Antibody Fv mutants against phosphoribosyl-ATP pyrophosphatase

The target was phosphoribosyl-ATP pyrophosphatase from Leifsonia xyli subsp. xyli.

Target sequence: MKTFDDLFAELSEKAATRPEGSGTVRELDAGVHSIGKKIVEEAAEVWMAAEHESDEAFAEEASQLIYHLQVMMLAKGLTLADVYRHL

Starting Fv: VH: EVQLVESGAEVKKPGSSVKVSCKASGGSFNYYIYSWVRQAPGQGLEWMGRIRASDGDTRYAQKFQGRVTITADESTSTAYMELSSLRSEDTAVYYCAREVVLSYLRAFAYWGQGTTVTVSS VL: QSALTQPASVSGSLGQSVTISCTGTSSDFGDELYASWYQQHPGKAPNLMIYDTNRASGVSNRFSGSKSGNTASLTISGLQAEDEADYYCSSNPGSNTSVFGGGTKLTVL

Predicted complex (target, then binder):
């Protein structure tokens, strides 16, 4: 089972090694503005799924929001500790 | 592949300033954090500060606050470190390094070759 | 002053193991020290060996990292002559800052 920490480790590795064809690398290269738009789009899908769709659809959208949030963390050079210390 | 190439050696007089460059290749310059680390002869590594290239955000070690200025130029993929009011104890090798985020840690995964700065009369 | 304390020197014989410690001395590190380790040969730039408890790419499995509370350790087994170098730990105390330990000179006997 992939946790939040496990996903971030995976994405950190992709950012560092930049494998061919990586969607994460393309998204990082597209920039903070582009990543920010993805976050807002996915947050809206999470909200609509919560009001109008199944629990499974909500969980899927929530997982996508988590992904784009972590891509933004990498784009800003933030570690898990930088975020978690505010929880 | 990532490469950090620094400018050449400098000889400076006390009271002057030095500006060392660090040209980066092998990636999108703006997504990375560039640190400067110095090493005086026979001494350990000393972190001076860093810049986040995407927005120019800087952080400096307290010891260097007020004398160091770190900048970045996206158009040339180059980070700069300027140290002012030079003293003989500023004689050192100056390294640039690119940070990588690794879960709970920022580490210095890539290093420039070092720039020797000699401060003497 | 460094907020990371390392022994000034350690030594070991060819084929043996040595351990270099790195202890956080400030509450800025939280409950657990996350450290990276660098090897530096004379006249050369430092080279990342260990991040937290993981080996960097291309680093021999003779190098391992461990930690317990506010102390991180680098262990080098099967010592070889080329392991003779200076070793530094580094960590990120507080927000957006970095610090190096004072360094440890490893002598291979």
């Amino acid at each position: 089972m992939k946790t939040f920490d496990d996903l971030f480790a995976e994405l950190s590795e992709k950012a560092a090694t930049r494998p061919e064809g990586s969607g994460t690398v393309r998204e990082l290269d597209a920039g903070v503005h582009s990543i920010g738009k993805k976050i807002v789009e996915e947050a809206a899908e999470v909200w609509m799924a919560a009001e109008h769709e199944s629990d499974e659809a909500f969980a899927e959208e929530a997982s996508q929001l988590i992904y784009h949030l972590q891509v933004m963390m990498l784009a800003k050079g933030l570690t898990l500790a930088d975020v978690y210390r505010h929880l | 592949e990532v490469q950090l190439v620094e400018s050449g050696a400098e000889v400076k007089k006390p009271g002057s300033s030095v500006k060392v460059s660090c040209k980066a290749s092998g990636g999108s310059f703006n997504y990375y954090i560039y640190s400067w680390v110095r090493q005086a002869p026979g001494q350990g590594l000393e972190w001076m500060g860093r810049i986040r290239a995407s927005d120019g955000d800087t952080r400096y070690a307290q010891k260097f606050q007020g004398r160091v200025t770190i900048t970045a130029d996206e158009s040339t993929s180059t980070a700069y470190m300027e140290l002012s009011s030079l003293r003989s104890e500023d004689t050192a090798v100056y390294y640039c390094a690119r940070e990588v985020v690794l879960s709970y840690l920022r580490a210095f995964a890539y290093w420039g070759q070092g720039t020797t700065v000699t401060v003497s009369s | 002053q460094s907020a990371l304390t390392q022994p000034a020197s350690v030594s070991g014989s060819l084929g043996q193991s040595v351990t270099i410690s790195c202890t956080g001395t400030s509450s800025d590190f939280g409950d657990e020290l996350y450290a990276s380790w660098y090897q530096q040969h004379p006249g050369k730039a430092p080279n990342l060996m260990i991040y937290d408890t993981n080996r960097a790419s291309g680093v021999s499995n003779r190098f391992s990292g461990s930690k317990s509370g506010n102390t991180a350790s680098l262990t080098i087994s099967g010592l070889q002559a080329e392991d003779e170098a200076d070793y530094y730990c580094s960590s990120n105390p507080g927000s957006n800052t970095s610090v190096f330990g004072g360094g440890t000179k490893l002598t291979v006997l």

All structures and effects on binding were computed predictions, not measurements.

1. The first mutant was H:V101I, in CDR-H3 (H: and L: mark the binder's heavy and light chains, each numbered sequentially; target residues have no prefix). The starting Fv, which served as the baseline, could not be placed reliably on the target, so H:V101 had no assignable contacts. The predicted change in binding was a probable decrease. The mutant's placement was also uncertain, leaving no structural explanation for the effect of one extra methylene group. Valine was retained.

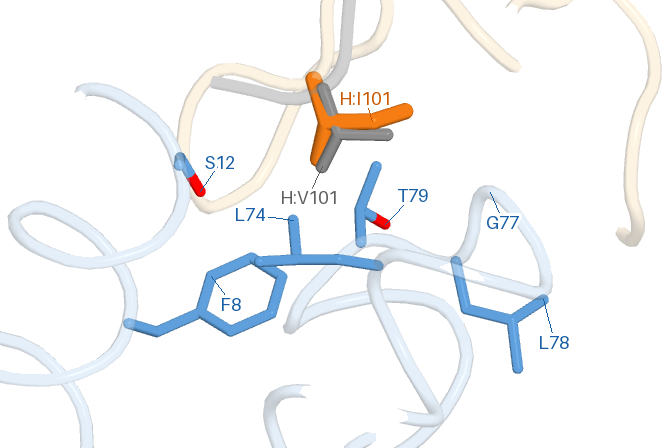
H:V101I with target residues F8, S12, L74, G77, L78 and T79, showing the old side chain in gray, the new one in orange and the target's residues in blue. Throughout, dashed lines are the polar contacts of just the one model drawn; some don't hold up in repeat predictions, and the text doesn't count them.

2. H:Y104S replaced a large CDR-H3 aromatic, whose partners were undetermined, with a small polar residue. After this mutation, the model indicated a likely loss in affinity relative to the baseline. No dependable binding mode emerged. Removing the ring may have taken away useful packing surface, but there were no trustworthy contacts to confirm it. The mutation was dropped.

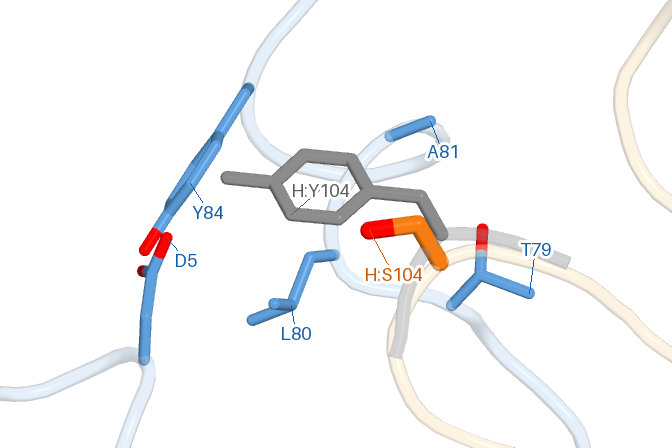
H:Y104S with target residues D5, T79, L80, A81 and Y84.

3. H:V101Y put a phenol ring in place of the CDR-H3 valine, whose contacts were still unknown. Following the mutation, the complex was predicted to be probably less stable. The tyrosine could not be assigned partners either. Since isoleucine had fared similarly, one tentative reading was that this position had little room for anything larger than valine. The baseline was unchanged.

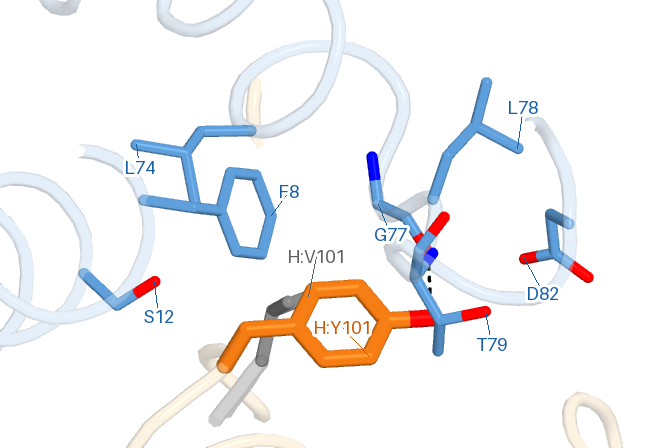
H:V101Y with target residues F8, S12, L74, G77, L78, T79 and D82.

4. H:Y31K exchanged a CDR-H1 tyrosine with no established contacts for a flexible, positively charged lysine. With lysine present, the binder's modelled hold on the target probably loosened. Although the target was rich in acidic residues, the added charge produced no convincing docking, and the cause of the apparent loss remained open. H:Y31 stayed.

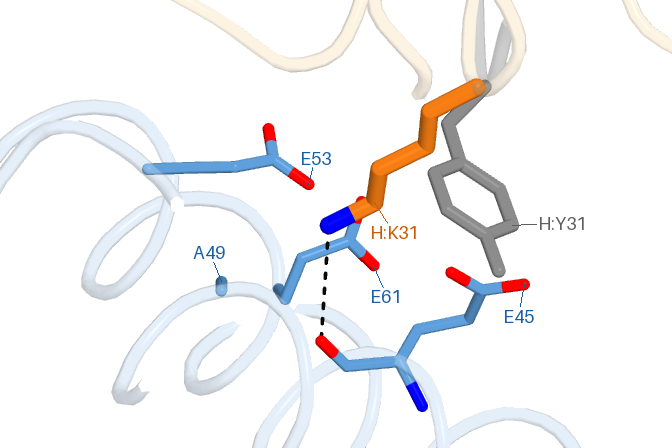
H:Y31K with target residues E45, A49, E53 and E61, the old binder superimposed on the new pose.

5. H:R106N swapped a long, charged CDR-H3 side chain, its partners unresolved, for a short neutral amide. The prediction flagged a probable affinity loss. The mutant's position on the target was again uncertain. Arginine's reach or charge might have been useful against an acidic protein, but this was an inference from chemistry alone. The mutation was not carried forward.

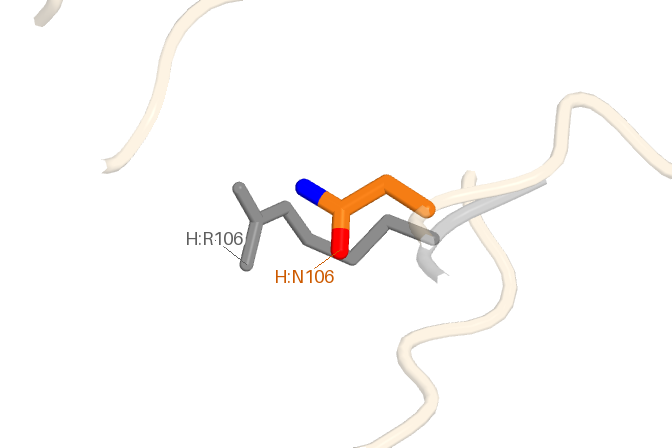
H:R106N with the old binder superimposed on the new pose and no target residue near enough to draw.

6. H:S103H introduced an imidazole ring at a CDR-H3 serine that had no defined target contacts. The computed change in binding was most likely a decrease. The histidine gave no reliable complex to inspect, so crowding at the interface could not be distinguished from an effect on the loop's own shape. Serine was kept.

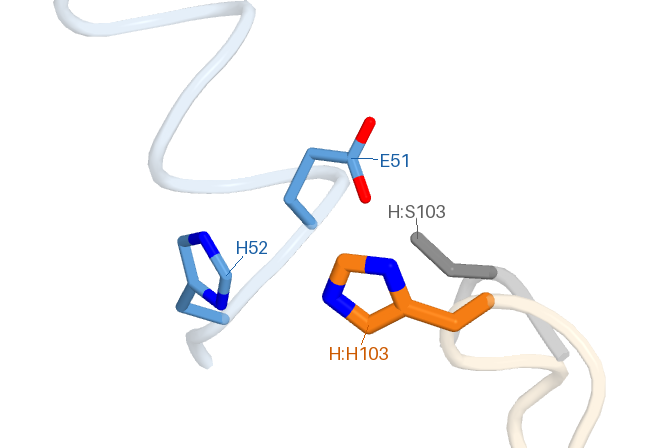
H:S103H with target residues E51 and H52, the old binder overlaid on the new pose.

7. H:S28Y enlarged a CDR-H1 serine, also without known partners, to tyrosine. After the mutation, the binder was predicted to have probably lost affinity against the baseline. The extra aromatic surface did not settle the Fv onto a site, and no contacts were available to explain the result. The starting Fv remained the baseline.

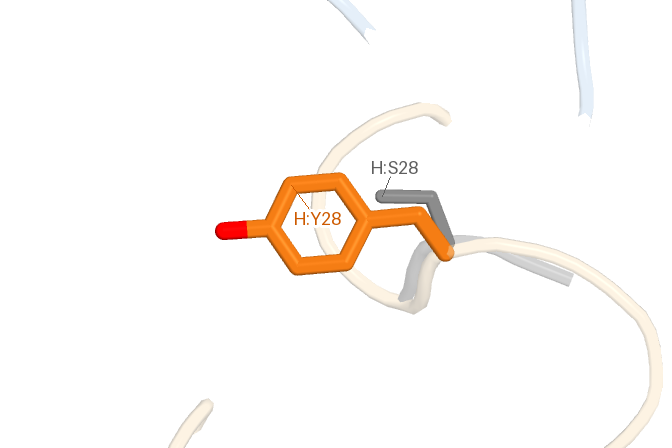
H:S28Y with the old binder overlaid on the new pose and no target residue within drawing range.

8. H:Y32N replaced a CDR-H1 tyrosine, for which no contacts could be assigned, with the smaller, polar asparagine. Following this mutation, the complex was predicted to be far more stable. The binding mode could now be interpreted, yet H:N32 itself made no consistent contact with the target. The benefit therefore seemed indirect: the tyrosine ring may have obstructed a close approach, or asparagine may have favored a loop shape that let other residues engage. H:Y32N became the new baseline.

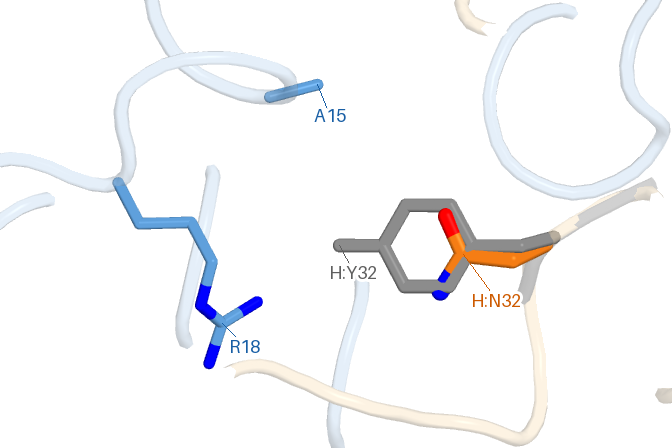
H:Y32N with target residues A15 and R18.

9. H:I33M altered the adjacent CDR-H1 residue, which rested against G77 in a target loop. With methionine present, the binder's hold was expected to tighten slightly. H:M33 lay against the same glycine and gained no new partner. Glycine has no side chain to cover its backbone, and a flexible, unbranched methionine may have fitted that surface a little better than the β-branched isoleucine. The mutation joined H:Y32N in the baseline.

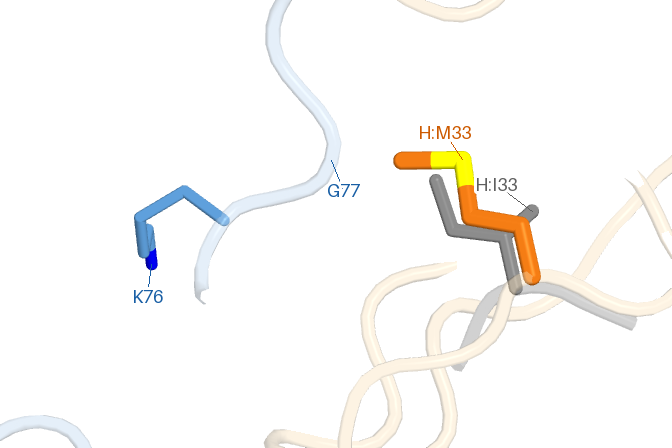
H:I33M with target residues K76 and G77.

10. H:Y104R changed a CDR-H3 tyrosine that, in the current baseline, hydrogen-bonded to D5 and packed against D5, L80, A81 and Y84. The prediction flagged a loss of affinity. Arginine formed a salt bridge with D5 and still met L80 and Y84, but no longer packed against D5 or A81. Elsewhere, H:S103 gained contact with A9, and L:Y51 gained a hydrogen bond to E13. These additions apparently could not replace the fit of an aromatic ring on a largely nonpolar helical patch, a reading consistent with the earlier serine mutant. Tyrosine was retained.

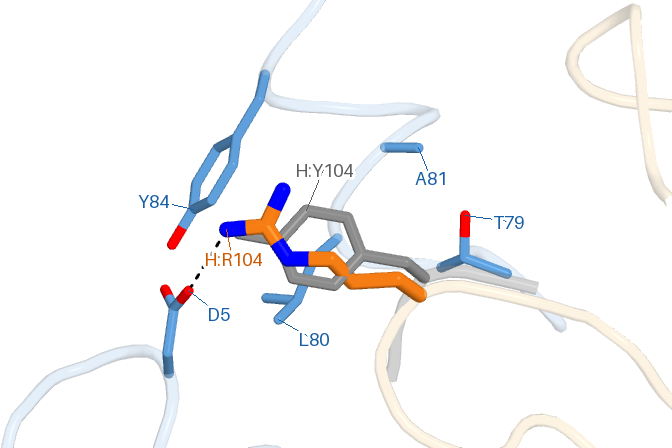
H:Y104R with target residues D5, T79, L80, A81 and Y84.

11. L:S95A removed the hydroxyl from a CDR-L3 serine that hydrogen-bonded to D82 and R85. The predicted change in binding was essentially none. Alanine sat against D82 and made a backbone hydrogen bond to it, while the bond to R85 disappeared. The hydroxyl probably offered little net benefit, as is common when water can satisfy the same charged groups. The baseline kept L:S95.

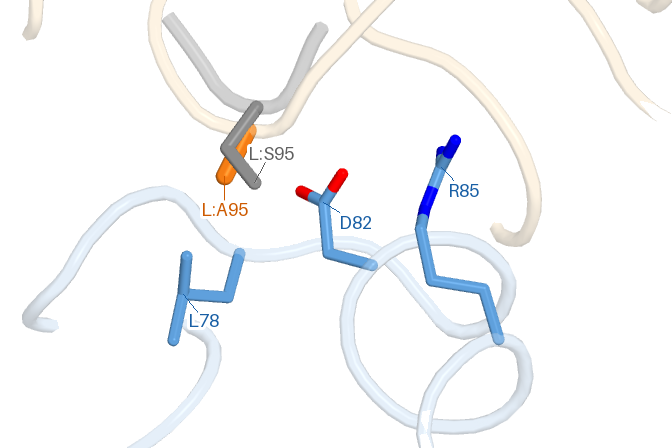
L:S95A with target residues L78, D82 and R85.

12. H:Y110E placed a negative charge at the end of CDR-H3, where the tyrosine only grazed A16. After the mutation, the binder showed a predicted gain in affinity over the baseline. Glutamate also scarcely reached A16, so its own contact did not explain the gain. However, H:R98 acquired a hydrogen bond to the backbone of A16. H:Y31 moved onto D29 and G31, giving up its hydrogen bond to R18 and its contact with A75. The glutamate may have helped orient H:R98, or removing the ring may have let the loops settle differently. H:Y110E was added to the baseline.

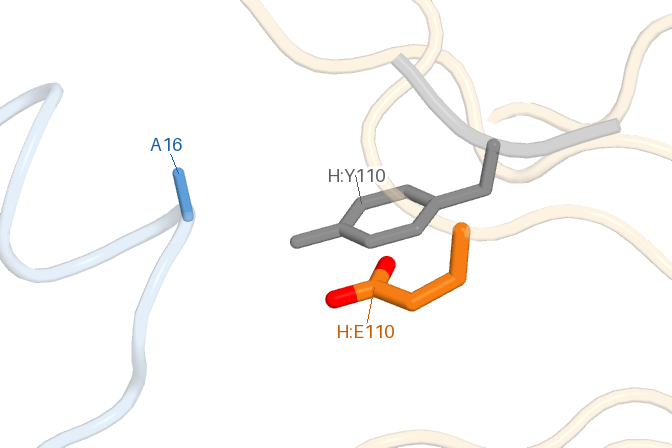
H:Y110E with target residue A16.

13. H:S28I substituted a branched hydrophobic residue for the CDR-H1 serine that lay against D29. With isoleucine present, the binder's modelled hold stayed about the same. H:I28 touched both R18 and D29. H:Y31 left D29 and G31, instead packing against A15 and hydrogen-bonding to R18 and the A15 backbone. This looked like an exchange of comparable interactions, suggesting that H:Y31 had more than one acceptable arrangement. The mutation was not adopted.

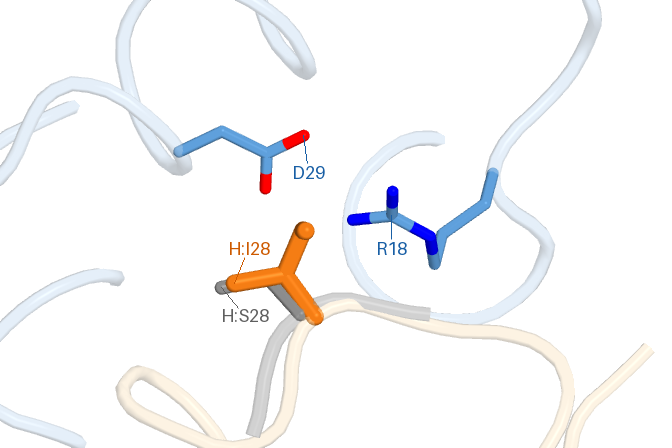
H:S28I with target residues R18 and D29.

14. H:S54F put a phenyl ring in CDR-H2, where serine made only glancing contact with A75. The prediction flagged a probable loss of affinity. Phenylalanine reached V32, and H:Y31 gained a hydrogen bond to the V32 backbone. At the same time, H:Y31 lost contact with D29, and the salt bridge between H:D55 and K76 broke. Accommodating the ring may have displaced the neighboring aspartate, costing more than the new packing returned. H:S54 stayed.

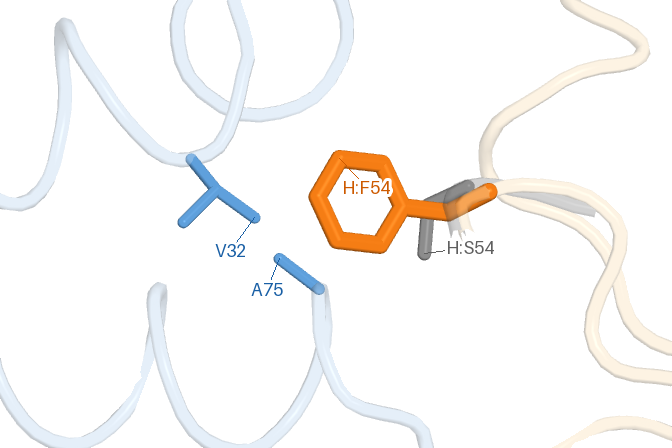
H:S54F with target residues V32 and A75.

15. H:M33P introduced proline at the CDR-H1 position that rested on G77. Following the mutation, the complex was predicted to be far less stable. Proline made no persistent target contact, and the hydrogen bond from H:R98 to the A16 backbone was lost. H:Y31 shifted from D29 and G31 to R18 and A75, while H:S28 gained a hydrogen bond to D29. Isoleucine and methionine had both reached G77. Proline, with its short reach, constrained backbone and missing amide hydrogen, probably sacrificed that contact and distorted the loop as well. The mutation was discarded.

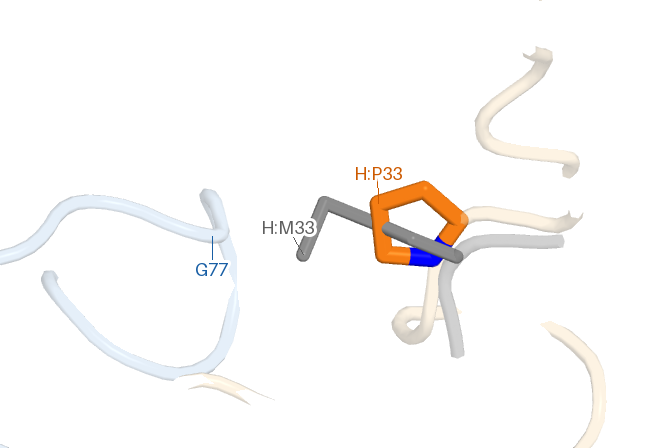
H:M33P with target residue G77.

The best design carried H:Y32N, H:I33M and H:Y110E. It was predicted to bind far better than the starting Fv, with moderate confidence in the modelled interface.

Final Fv: VH: EVQLVESGAEVKKPGSSVKVSCKASGGSFNYNMYSWVRQAPGQGLEWMGRIRASDGDTRYAQKFQGRVTITADESTSTAYMELSSLRSEDTAVYYCAREVVLSYLRAFAEWGQGTTVTVSS VL: QSALTQPASVSGSLGQSVTISCTGTSSDFGDELYASWYQQHPGKAPNLMIYDTNRASGVSNRFSGSKSGNTASLTISGLQAEDEADYYCSSNPGSNTSVFGGGTKLTVL

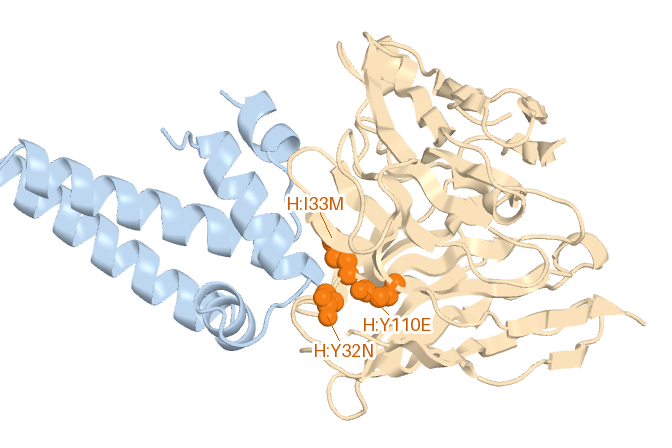
The whole final complex, with the target in pale blue, the binder in pale orange and the side chains that differ from the start as orange spheres.

The predictions favored a binder that laid CDR-H3 across the target's G77–T79 loop and the neighboring helices. A compact hydrophobic residue suited H:V101, which touched F8, L74, G77, L78 and T79. An aromatic ring with a hydroxyl suited H:Y104, which covered L80, A81 and Y84 while hydrogen-bonding to D5. The small H:S103 used its backbone to bond with S12 and the L80 backbone. The long, positive H:R106 paired with D82, lay on T79 and bonded to the G77 backbone. The preferences at H:V101, H:S103 and H:R106 were tentative, since their alternatives were tested only before a reliable binding mode appeared.

Around this center, the favored design had a flexible nonpolar H:M33 on G77, an acidic H:D55 paired with K76, and H:R52 bonded to the K76 backbone despite the nearby like charge. H:R98 and H:V100 met A16, H:S28 and H:Y31 met D29, and L:Y51 bonded to E13. The clearest predicted gains came from replacing tyrosines with the small polar H:N32 and the acidic H:E110, which hardly touched the target and presumably helped other residues fit.

The predictions argued against proline in place of H:M33 and against losing the ring of H:Y104. Less firmly, they disfavored extra bulk at H:V101, H:S103 or H:S54, lysine in place of H:Y31, and asparagine in place of H:R106. Overall, they favored preserving the central packing and existing salt bridges over adding a contact at their expense.